# Substitutions in a minibinder against a molybdenum ABC transporter ATP-binding protein

The target is the molybdenum ABC transporter ATP-binding protein from Alcaligenaceae, possibly a single domain of it.

Target sequence: MESTTPALAIAALVHESAEYADEFLYAFIQDLQAQDKNILGVIQAHPEVSFAYGSQMGIVDLSTGAYLSIAQDLGKHNTSCCLDAEAVSNASTILQAARMQSPDLLIVNRFGKLEAEGDGFADEMLEIMSEGTPMLTVVAERFLPQWREFTGGLATEIAPDSAALHQWYDQAVTKQPNA

Starting design, a 77-residue minibinder and the first reference: SLRAIIRRLSPAKQEIVARFPGALPFVFRLFVRAARRRYAPPGASEGGRRRARRLIAEKRRRYARIGETMVRRLARQ

Structure prediction before any mutation:
Amino acid sequence: MESTTPALAIAALVHESAEYADEFLYAFIQDLQAQDKNILGVIQAHPEVSFAYGSQMGIVDLSTGAYLSIAQDLGKHNTSCCLDAEAVSNASTILQAARMQSPDLLIVNRFGKLEAEGDGFADEMLEIMSEGTPMLTVVAERFLPQWREFTGGLATEIAPDSAALHQWYDQAVTKQPNA
Amino acid sequence: SLRAIIRRLSPAKQEIVARFPGALPFVFRLFVRAARRRYAPPGASEGGRRRARRLIAEKRRRYARIGETMVRRLARQ
Repeated sequence: MESTTPALAIAALVHESAEYADEFLYAFIQDLQAQDKNILGVIQAHPEVSFAYGSQMGIVDLSTGAYLSIAQDLGKHNTSCCLDAEAVSNASTILQAARMQSPDLLIVNRFGKLEAEGDGFADEMLEIMSEGTPMLTVVAERFLPQWREFTGGLATEIAPDSAALHQWYDQAVTKQPNA
Repeated sequence: SLRAIIRRLSPAKQEIVARFPGALPFVFRLFVRAARRRYAPPGASEGGRRRARRLIAEKRRRYARIGETMVRRLARQ
């Protein structure tokens, strides 16, 4: 059974290695910004691949370049890589504000274990999808079944490849003029 | 009603509605399970149980609005 490309301007950058995939994501965002595209949202920064967003692991607001959280400040005991509640709330507020600006593309940190359970950024993603704002997120291969259920199979899945990201953006995100 | 609006959509848009807003009850149930596990596990305080109930009720309303937004957007296109 062949899968078909969905009609929604929603994509997942799919990875086996988050650091490797994020390298392509950061380069892609920088390429679009160099073309004066309005790219908003939040990203996960890694020390070795995200020098444009600082040298610390954490979550960054694309509109300001400011960190919402830094990994060493997430000294939680009962989870291995969860954001604290304040950082999640701040990212949610940023995403809500970004939606109101009709950006060319909205980056949502990632779809992972929390989102697969209907928590984390799941609500924001569902709202973005319902409103038609172009969205790109990052999904580990192990969460693909949950991602496909979450999106109803309506999203494009993209391997870590700069040409594939640009092709998706050009074909799916470029809006036709409305009369 | 939303059902009347959906019936008047093109077949392609009806497929989108069936795939996306039709999946919202499933995603909502996943949230309910997680919220109860986090805030109302066995032995939880009444405060924890009340928090879980409030979060679930708020989420139900939010998902209803999400589904309506998608349907109405597709009808405007």

All structures and binding effects described here are computed predictions; none has been measured in the laboratory.

## 1. Trial 1: F26Y/A34R

Trial 1 introduces F26Y/A34R into helix 2 of the binder, and the pair is predicted to stabilize the complex. Phe26 packs on target Glu149, and Tyr26 keeps that contact. Ala34 has no lasting contact, whereas Arg34 forms a salt bridge with target Asp119 and hydrogen-bonds to the backbone of Glu117 and Gly118. The new charge pairing probably contributes, although the two substitutions are not separated. Both are carried forward in the new reference.

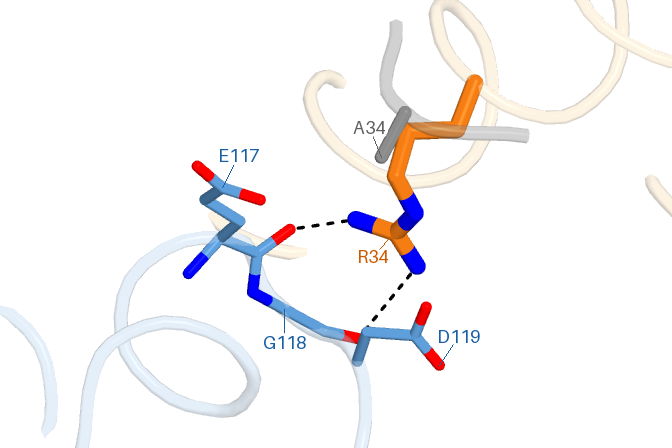
Close-up of A34R in the binder, with the old side chain in gray, the new one in orange and target residues Glu117, Gly118 and Asp119 in blue. Only one of the repeated predictions is pictured each time, with dashes for its possible hydrogen bonds; the discussion ignores those that don't recur across predictions.

## 2. Trial 2: R19L/K59I

The substitutions here are R19L in helix 2 and K59I in helix 3. Predicted affinity falls sharply, and the reference stands. Arg19 packs on target Gly152 and Leu154 and hydrogen-bonds to the backbone of Gly152; Leu19 retains only the Leu154 contact. Lys59 packs on and forms a salt bridge with target Asp123, and Ile59 does neither. Binder Arg62 also loses its salt bridge with target Glu127. A likely reason is that two uncharged side chains cannot replace the polar and ionic contacts of Arg19 and Lys59.

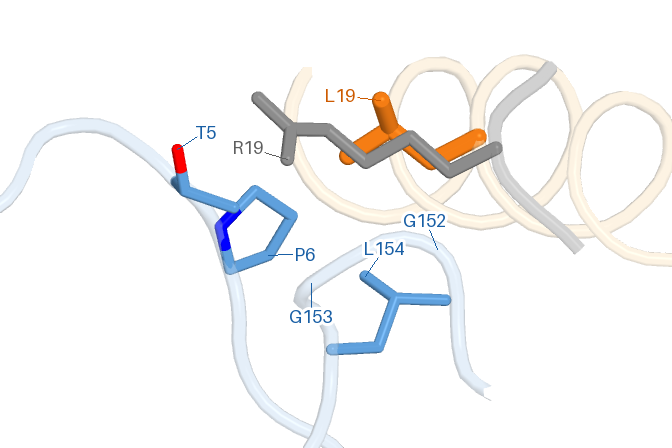
Close-up of R19L in the binder, with target residues Thr5, Pro6, Gly152, Gly153 and Leu154.

## 3. Trial 3: M70I/R73K

Trial 3 tests M70I/R73K, both in helix 3, and the double substitution is predicted to destabilize the complex. The reference is retained. Ile70 still packs on target Ser130, as Met70 does. Arg73 hydrogen-bonds to the backbone of target Met129, Ser130 and Glu131; Lys73 keeps the packing on Glu131 and Gly132 but none of those hydrogen bonds. Their absence may explain the fall, though binder Ile16 also loses its contact with target Leu154.

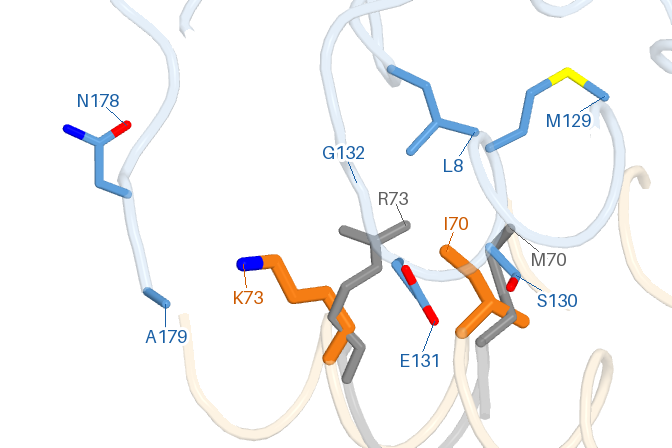
Close-up of R73K and M70I in the binder, with target residues Leu8, Met129, Ser130, Glu131, Gly132, Asn178 and Ala179.

## 4. Trial 4: K59R/Y63S

With K59R/Y63S in helix 3, predicted affinity falls, so neither substitution is kept. Arg59 preserves the salt bridge with target Asp123 but not the packing on it. Tyr63 hydrogen-bonds to Asp123 and packs on both Asp123 and Leu126, while Ser63 makes no lasting contact. Serine is probably too small to replace the aromatic side chain, but the share of each substitution is unresolved.

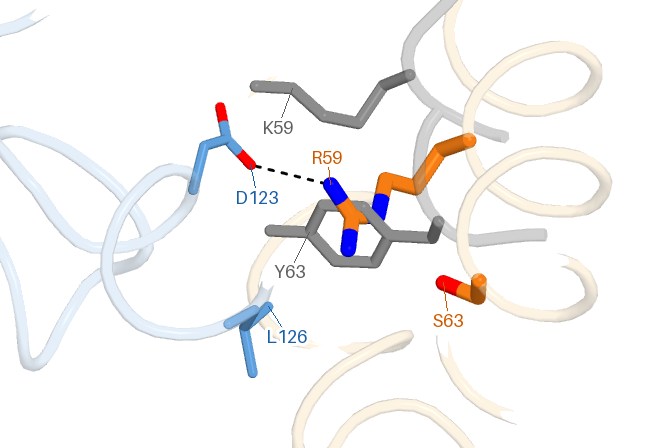
Close-up of K59R and Y63S in the binder, with target residues Asp123 and Leu126.

## 5. Trial 5: E15F/I66H

Trial 5 combines E15F in helix 2 with I66H in helix 3. The complex is predicted to be strongly destabilized, and the reference does not change. Phe15 gains packing on target Leu154, where Glu15 has no lasting contact. His66 keeps the contacts of Ile66 with target Leu126 and Glu127, yet its neighbors suffer: Arg62 loses its salt bridge with Glu127, and Tyr63 loses its contacts with Asp123. Histidine, being more polar than isoleucine, may suit Leu126 less well.

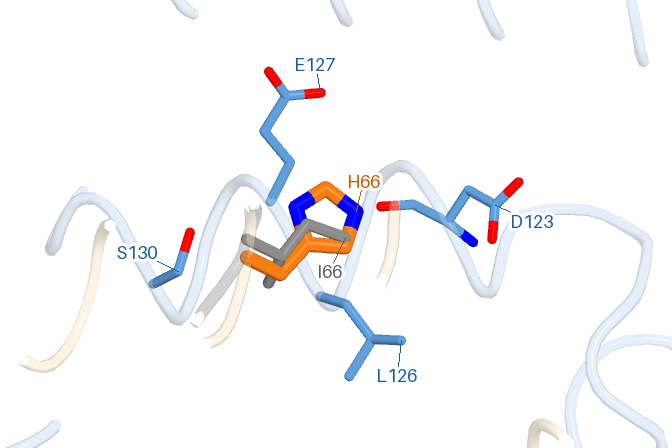
Close-up of I66H in the binder, with target residues Asp123, Leu126, Glu127 and Ser130.

## 6. Trial 6: A12F/T69E

A12F lies in helix 2 and T69E in helix 3. Together they bring a large fall in predicted affinity and are set aside. Phe12 packs on target Thr4 and Pro6, which Ala12 does not reach. Glu69 occupies the same place as Thr69, against target Ser130 and Glu131, while Arg73 loses its hydrogen bond to the backbone of Met129. Repulsion between Glu69 and the like-charged Glu131 is a plausible cause; the added Phe12 contacts do not compensate.

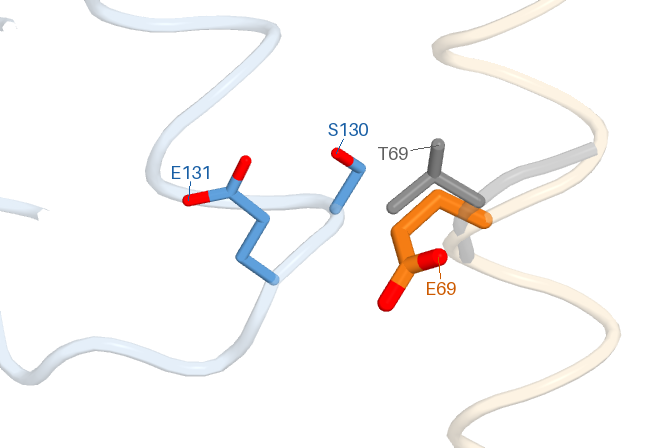
Close-up of T69E in the binder, with target residues Ser130 and Glu131.

## 7. Trial 7: L30Q/R34L

In Trial 7, L30Q/R34L alters helix 2, and predicted affinity rises. Gln30 packs on target Glu117 just as Leu30 does. Leu34 keeps only the packing on target Asp119, giving up the salt bridge and backbone hydrogen bonds of Arg34. Nearby, the backbone of binder Phe31 gains a hydrogen bond with the backbone of Glu117, its side chain packs on Gly118, and Arg37 forms a salt bridge with Glu117. These gains may outweigh the contacts lost at position 34. Gln30 and Leu34 both enter the new reference.

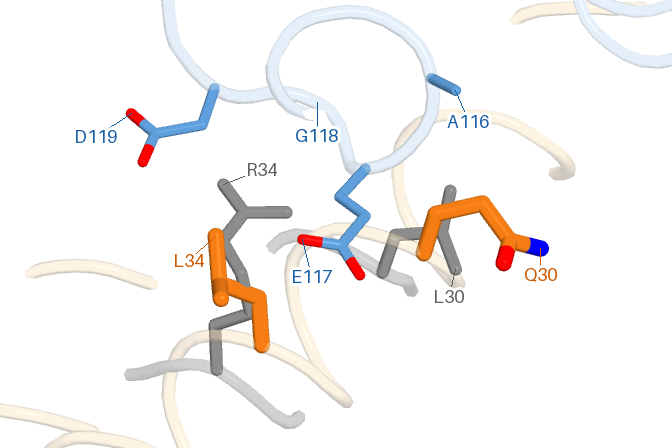
Close-up of R34L and L30Q in the binder, with target residues Ala116, Glu117, Gly118 and Asp119.

## 8. Trial 8: L24F/R38Y

Trial 8 places L24F/R38Y in helix 2 and is predicted to destabilize the complex strongly; the reference remains in place. Phe24 still packs on target Leu126. Arg38 forms a salt bridge with target Asp119, but Tyr38 makes no lasting contact, and the Arg37 salt bridge with Glu117 disappears as well. The weakened charge pairing with the acidic target residues is a reasonable explanation, though an effect of Phe24 cannot be excluded.

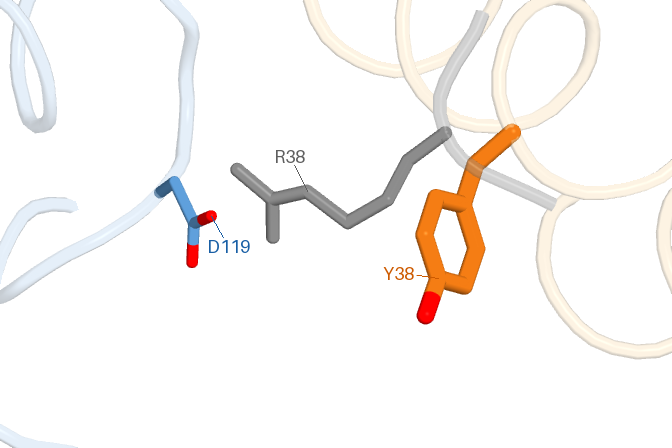
Close-up of R38Y in the binder, with target residue Asp119.

## 9. Trial 9: L24M/R38E

The same two positions now carry L24M/R38E. Predicted affinity falls, and the reference is unchanged. Met24 maintains the packing on target Leu126, whereas Glu38 loses the salt bridge of Arg38 with Asp119. Reversing the charge at position 38 probably disfavors an approach to this acidic residue.

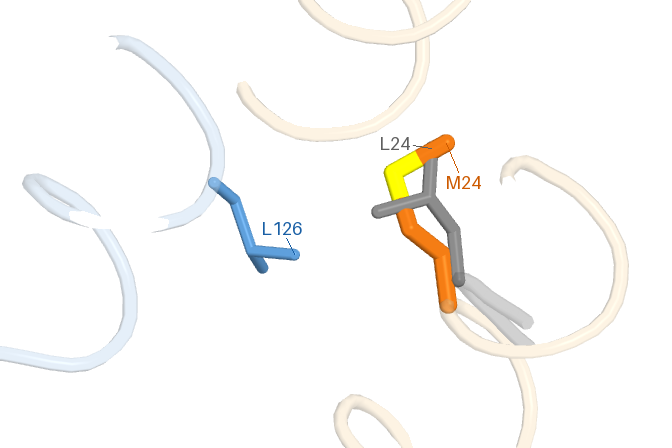
Close-up of L24M in the binder, with target residue Leu126.

## 10. Trial 10: R38L/T69I/M70L

R38L in helix 2 joins T69I and M70L in helix 3. The triple substitution is predicted to destabilize the complex and goes no further. Leu38 has no contact in place of the Arg38 salt bridge with target Asp119. Ile69 packs on Glu131 as well as Ser130, while Leu70 keeps Ser130 but loses the Leu8 contact of Met70. The missing salt bridge may matter most, since leucine carries no charge, but the trial does not isolate it.

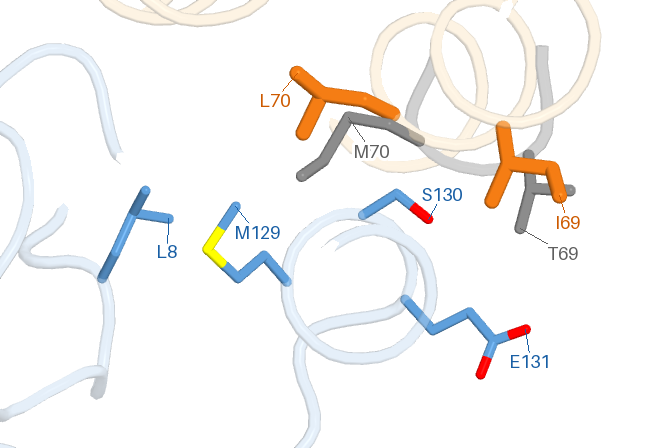
Close-up of T69I and M70L in the binder, with target residues Leu8, Met129, Ser130 and Glu131.

## 11. Trial 11: L34K/R37T/R73T

Trial 11 applies L34K and R37T in helix 2 and R73T in helix 3; predicted affinity falls, and all three are dropped. Lys34 gains salt bridges with target Glu117 and Asp119. Thr37, however, loses the Arg37 salt bridge with Glu117, and Arg38 loses its own with Asp119. Thr73 hydrogen-bonds to the backbone of Ser130 but no longer to that of Met129, and its packing on Gly132 is gone. The new charge at position 34 apparently does not make up for these losses.

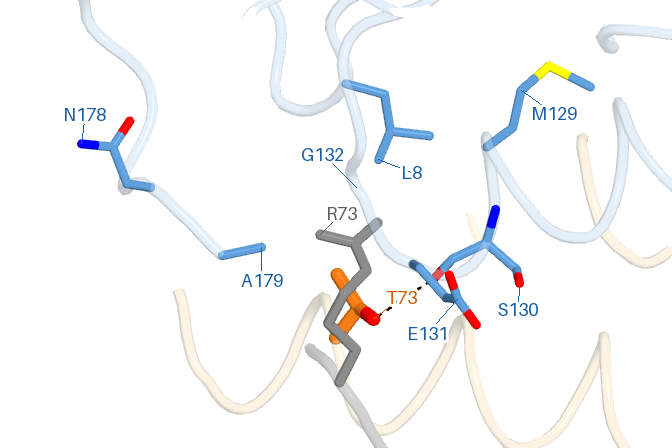
Close-up of R73T in the binder, with target residues Leu8, Met129, Ser130, Glu131, Gly132, Asn178 and Ala179.

## 12. Trial 12: Y63H/I66K

Y63H/I66K changes two neighboring contact residues in helix 3, and the predicted loss of affinity is large. The reference is kept. In it, Tyr63 hydrogen-bonds to target Asp123 and packs on Leu126, and Ile66 packs on Leu126 and Glu127. The variant's placement on the target is too uncertain to show what His63 and Lys66 do, so its contacts cannot explain the result. Replacing nonpolar Ile66 with a charged residue beside Leu126 may be unfavorable.

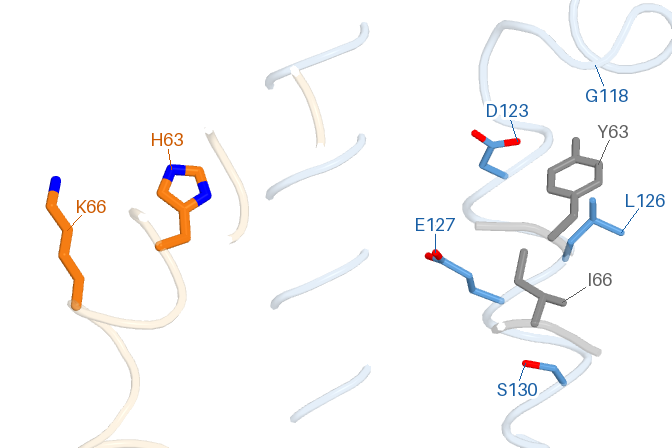
Close-up of Y63H and I66K in the binder, laid onto the earlier design's pose, with target residues Gly118, Asp123, Leu126, Glu127 and Ser130.

## 13. Trial 13: F31Y/K59Q

With F31Y in helix 2 and K59Q in helix 3, the complex is predicted to be destabilized, and the reference holds. Tyr31 makes only marginal contact with target Glu117 and Gly118, without the backbone hydrogen bond seen for Phe31. Gln59 hydrogen-bonds to Asp123 but lacks the salt bridge of Lys59 and its hydrogen bond to the backbone of Gly118. A neutral side chain probably answers Asp123 less well, although Tyr31 may also contribute.

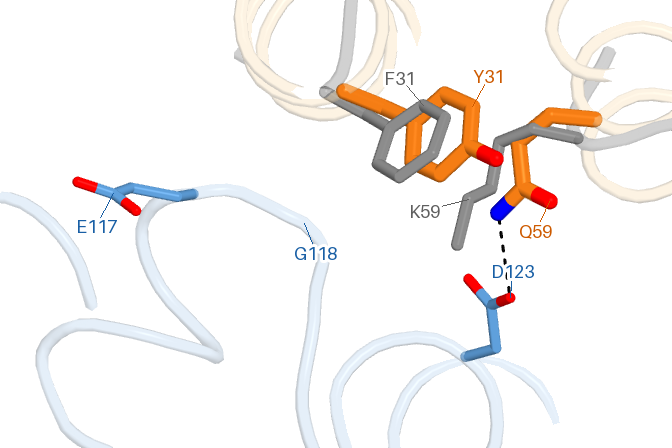
Close-up of K59Q and F31Y in the binder, with target residues Glu117, Gly118 and Asp123.

## 14. Trial 14: K13Q/P25R/R73H

Trial 14 joins K13Q and P25R in helix 2 to R73H in helix 3, and the combination is predicted to stabilize the complex. Positions 13 and 25 have no lasting target contact before or after. His73 hydrogen-bonds to the backbone of target Glu131, instead of Met129 and Ser130, and still packs on Glu131 and Gly132. Elsewhere, Val27 gains Leu126 and Tyr63 gains packing on Asp123, while Arg62 loses a salt bridge with Glu124. This mixed exchange does not clearly explain the gain. All three substitutions pass into the new reference.

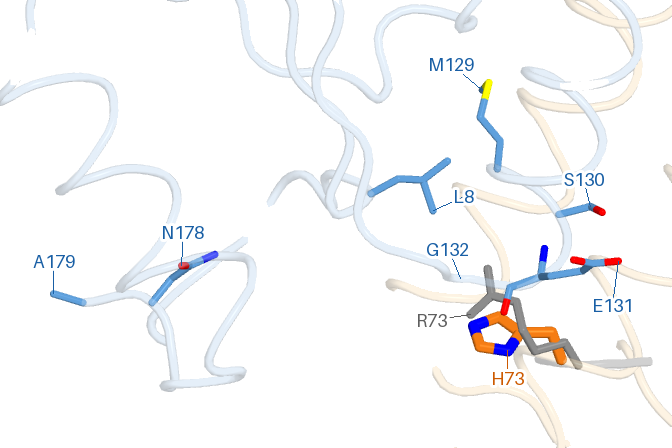
Close-up of R73H in the binder, with target residues Leu8, Met129, Ser130, Glu131, Gly132, Asn178 and Ala179.

## 15. Trial 15: Y26F/R38G

Y26F/R38G returns to helix 2. Predicted affinity falls, leaving the reference as it is. Phe26 packs on target Gln146 and Phe150 in addition to Glu149, the sole contact of Tyr26. Gly38, by contrast, has no side chain to replace the Arg38 salt bridge with Asp119, and the contacts of Phe31 and Arg37 with Glu117 and Gly118 vanish too. These losses probably outweigh the wider packing at position 26.

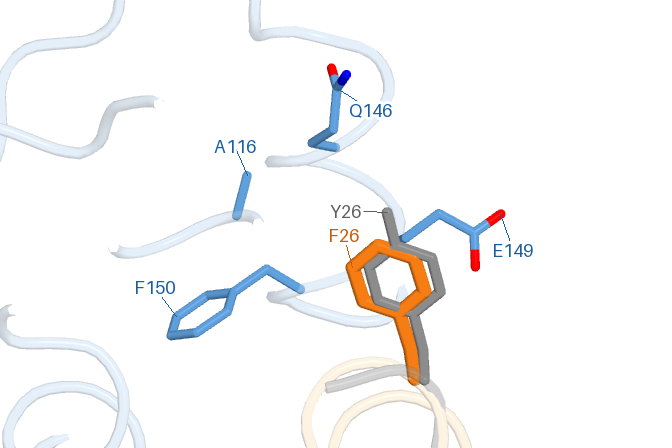
Close-up of Y26F in the binder, with target residues Ala116, Gln146, Glu149 and Phe150.

## 16. Trial 16: F20I/V27F/K59H

Trial 16 puts F20I and V27F in helix 2 and K59H in helix 3, and it is predicted to destabilize the complex strongly. The reference therefore stands. Ile20 loses the packing of Phe20 on target Met129 and Ser130. Phe27 keeps Phe150 and gains Gly118 but gives up Leu126. His59 hydrogen-bonds to Asp123 without the salt bridge of Lys59. The smaller, non-aromatic Ile20 probably fills its site less well, but no single substitution can be held responsible.

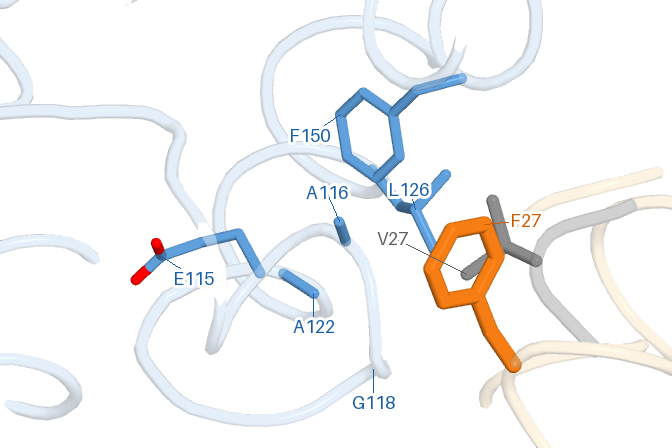
Close-up of V27F in the binder, with target residues Glu115, Ala116, Gly118, Ala122, Leu126 and Phe150.

## 17. The final design and what this target wants

The best design overall is the Trial 14 reference, which differs from the start by K13Q/P25R/F26Y/L30Q/A34L/R73H. Its predicted affinity is far higher than that of the starting design.

Final design: SLRAIIRRLSPAQQEIVARFPGALRYVFRQFVRLARRRYAPPGASEGGRRRARRLIAEKRRRYARIGETMVRHLARQ

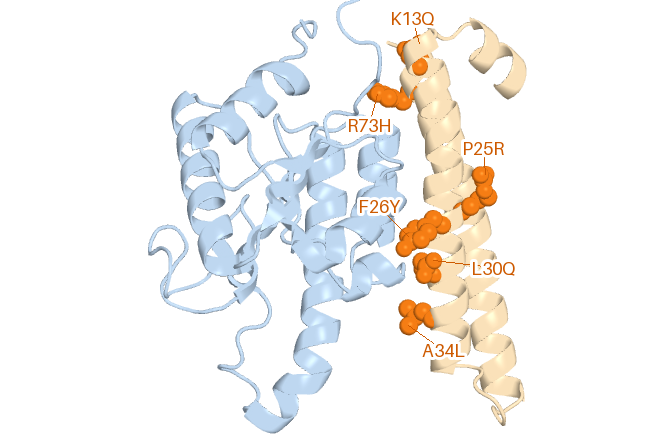
The whole final complex, with the target in pale blue, the binder in pale orange and the side chains that differ from the start as orange spheres.

The predictions favor a binder that meets the target's acidic patch with basic side chains. Arg37 and Arg38 pair with target Glu117 and Asp119, and Lys59 and Arg62 with Asp123 and Glu127. Four replacements of Arg38 and four of Lys59 all accompany a predicted loss, but always alongside other substitutions. At position 59, arginine retains the salt bridge and was tested only with Y63S, so it remains open. Position 34 shows that extra charge is not always useful: leucine is present in the best design, although arginine also accompanied an earlier gain.

Around target Leu126, the predictions favor Leu24, Val27, Tyr63 and Ile66. Tyr63 combines aromatic packing with a hydrogen bond to Asp123, and polar or charged replacements at position 66 coincide with large losses. Phe20 appears to suit Met129 and Ser130. At the far end of helix 3, Thr69 and Met70 are best kept, while position 73 seems to need a side chain that can hydrogen-bond to the target's backbone: histidine serves in the best design, and lysine, which makes no such bond, accompanies a loss.

It is advisable to avoid acidic residues facing Asp119 or Glu131, and neutral ones where a salt bridge is available. New contacts alone are a poor guide, as Phe12 and Phe15 both add packing in trials with large predicted losses. Since every trial combines substitutions, these preferences remain inferences until each position is tested singly.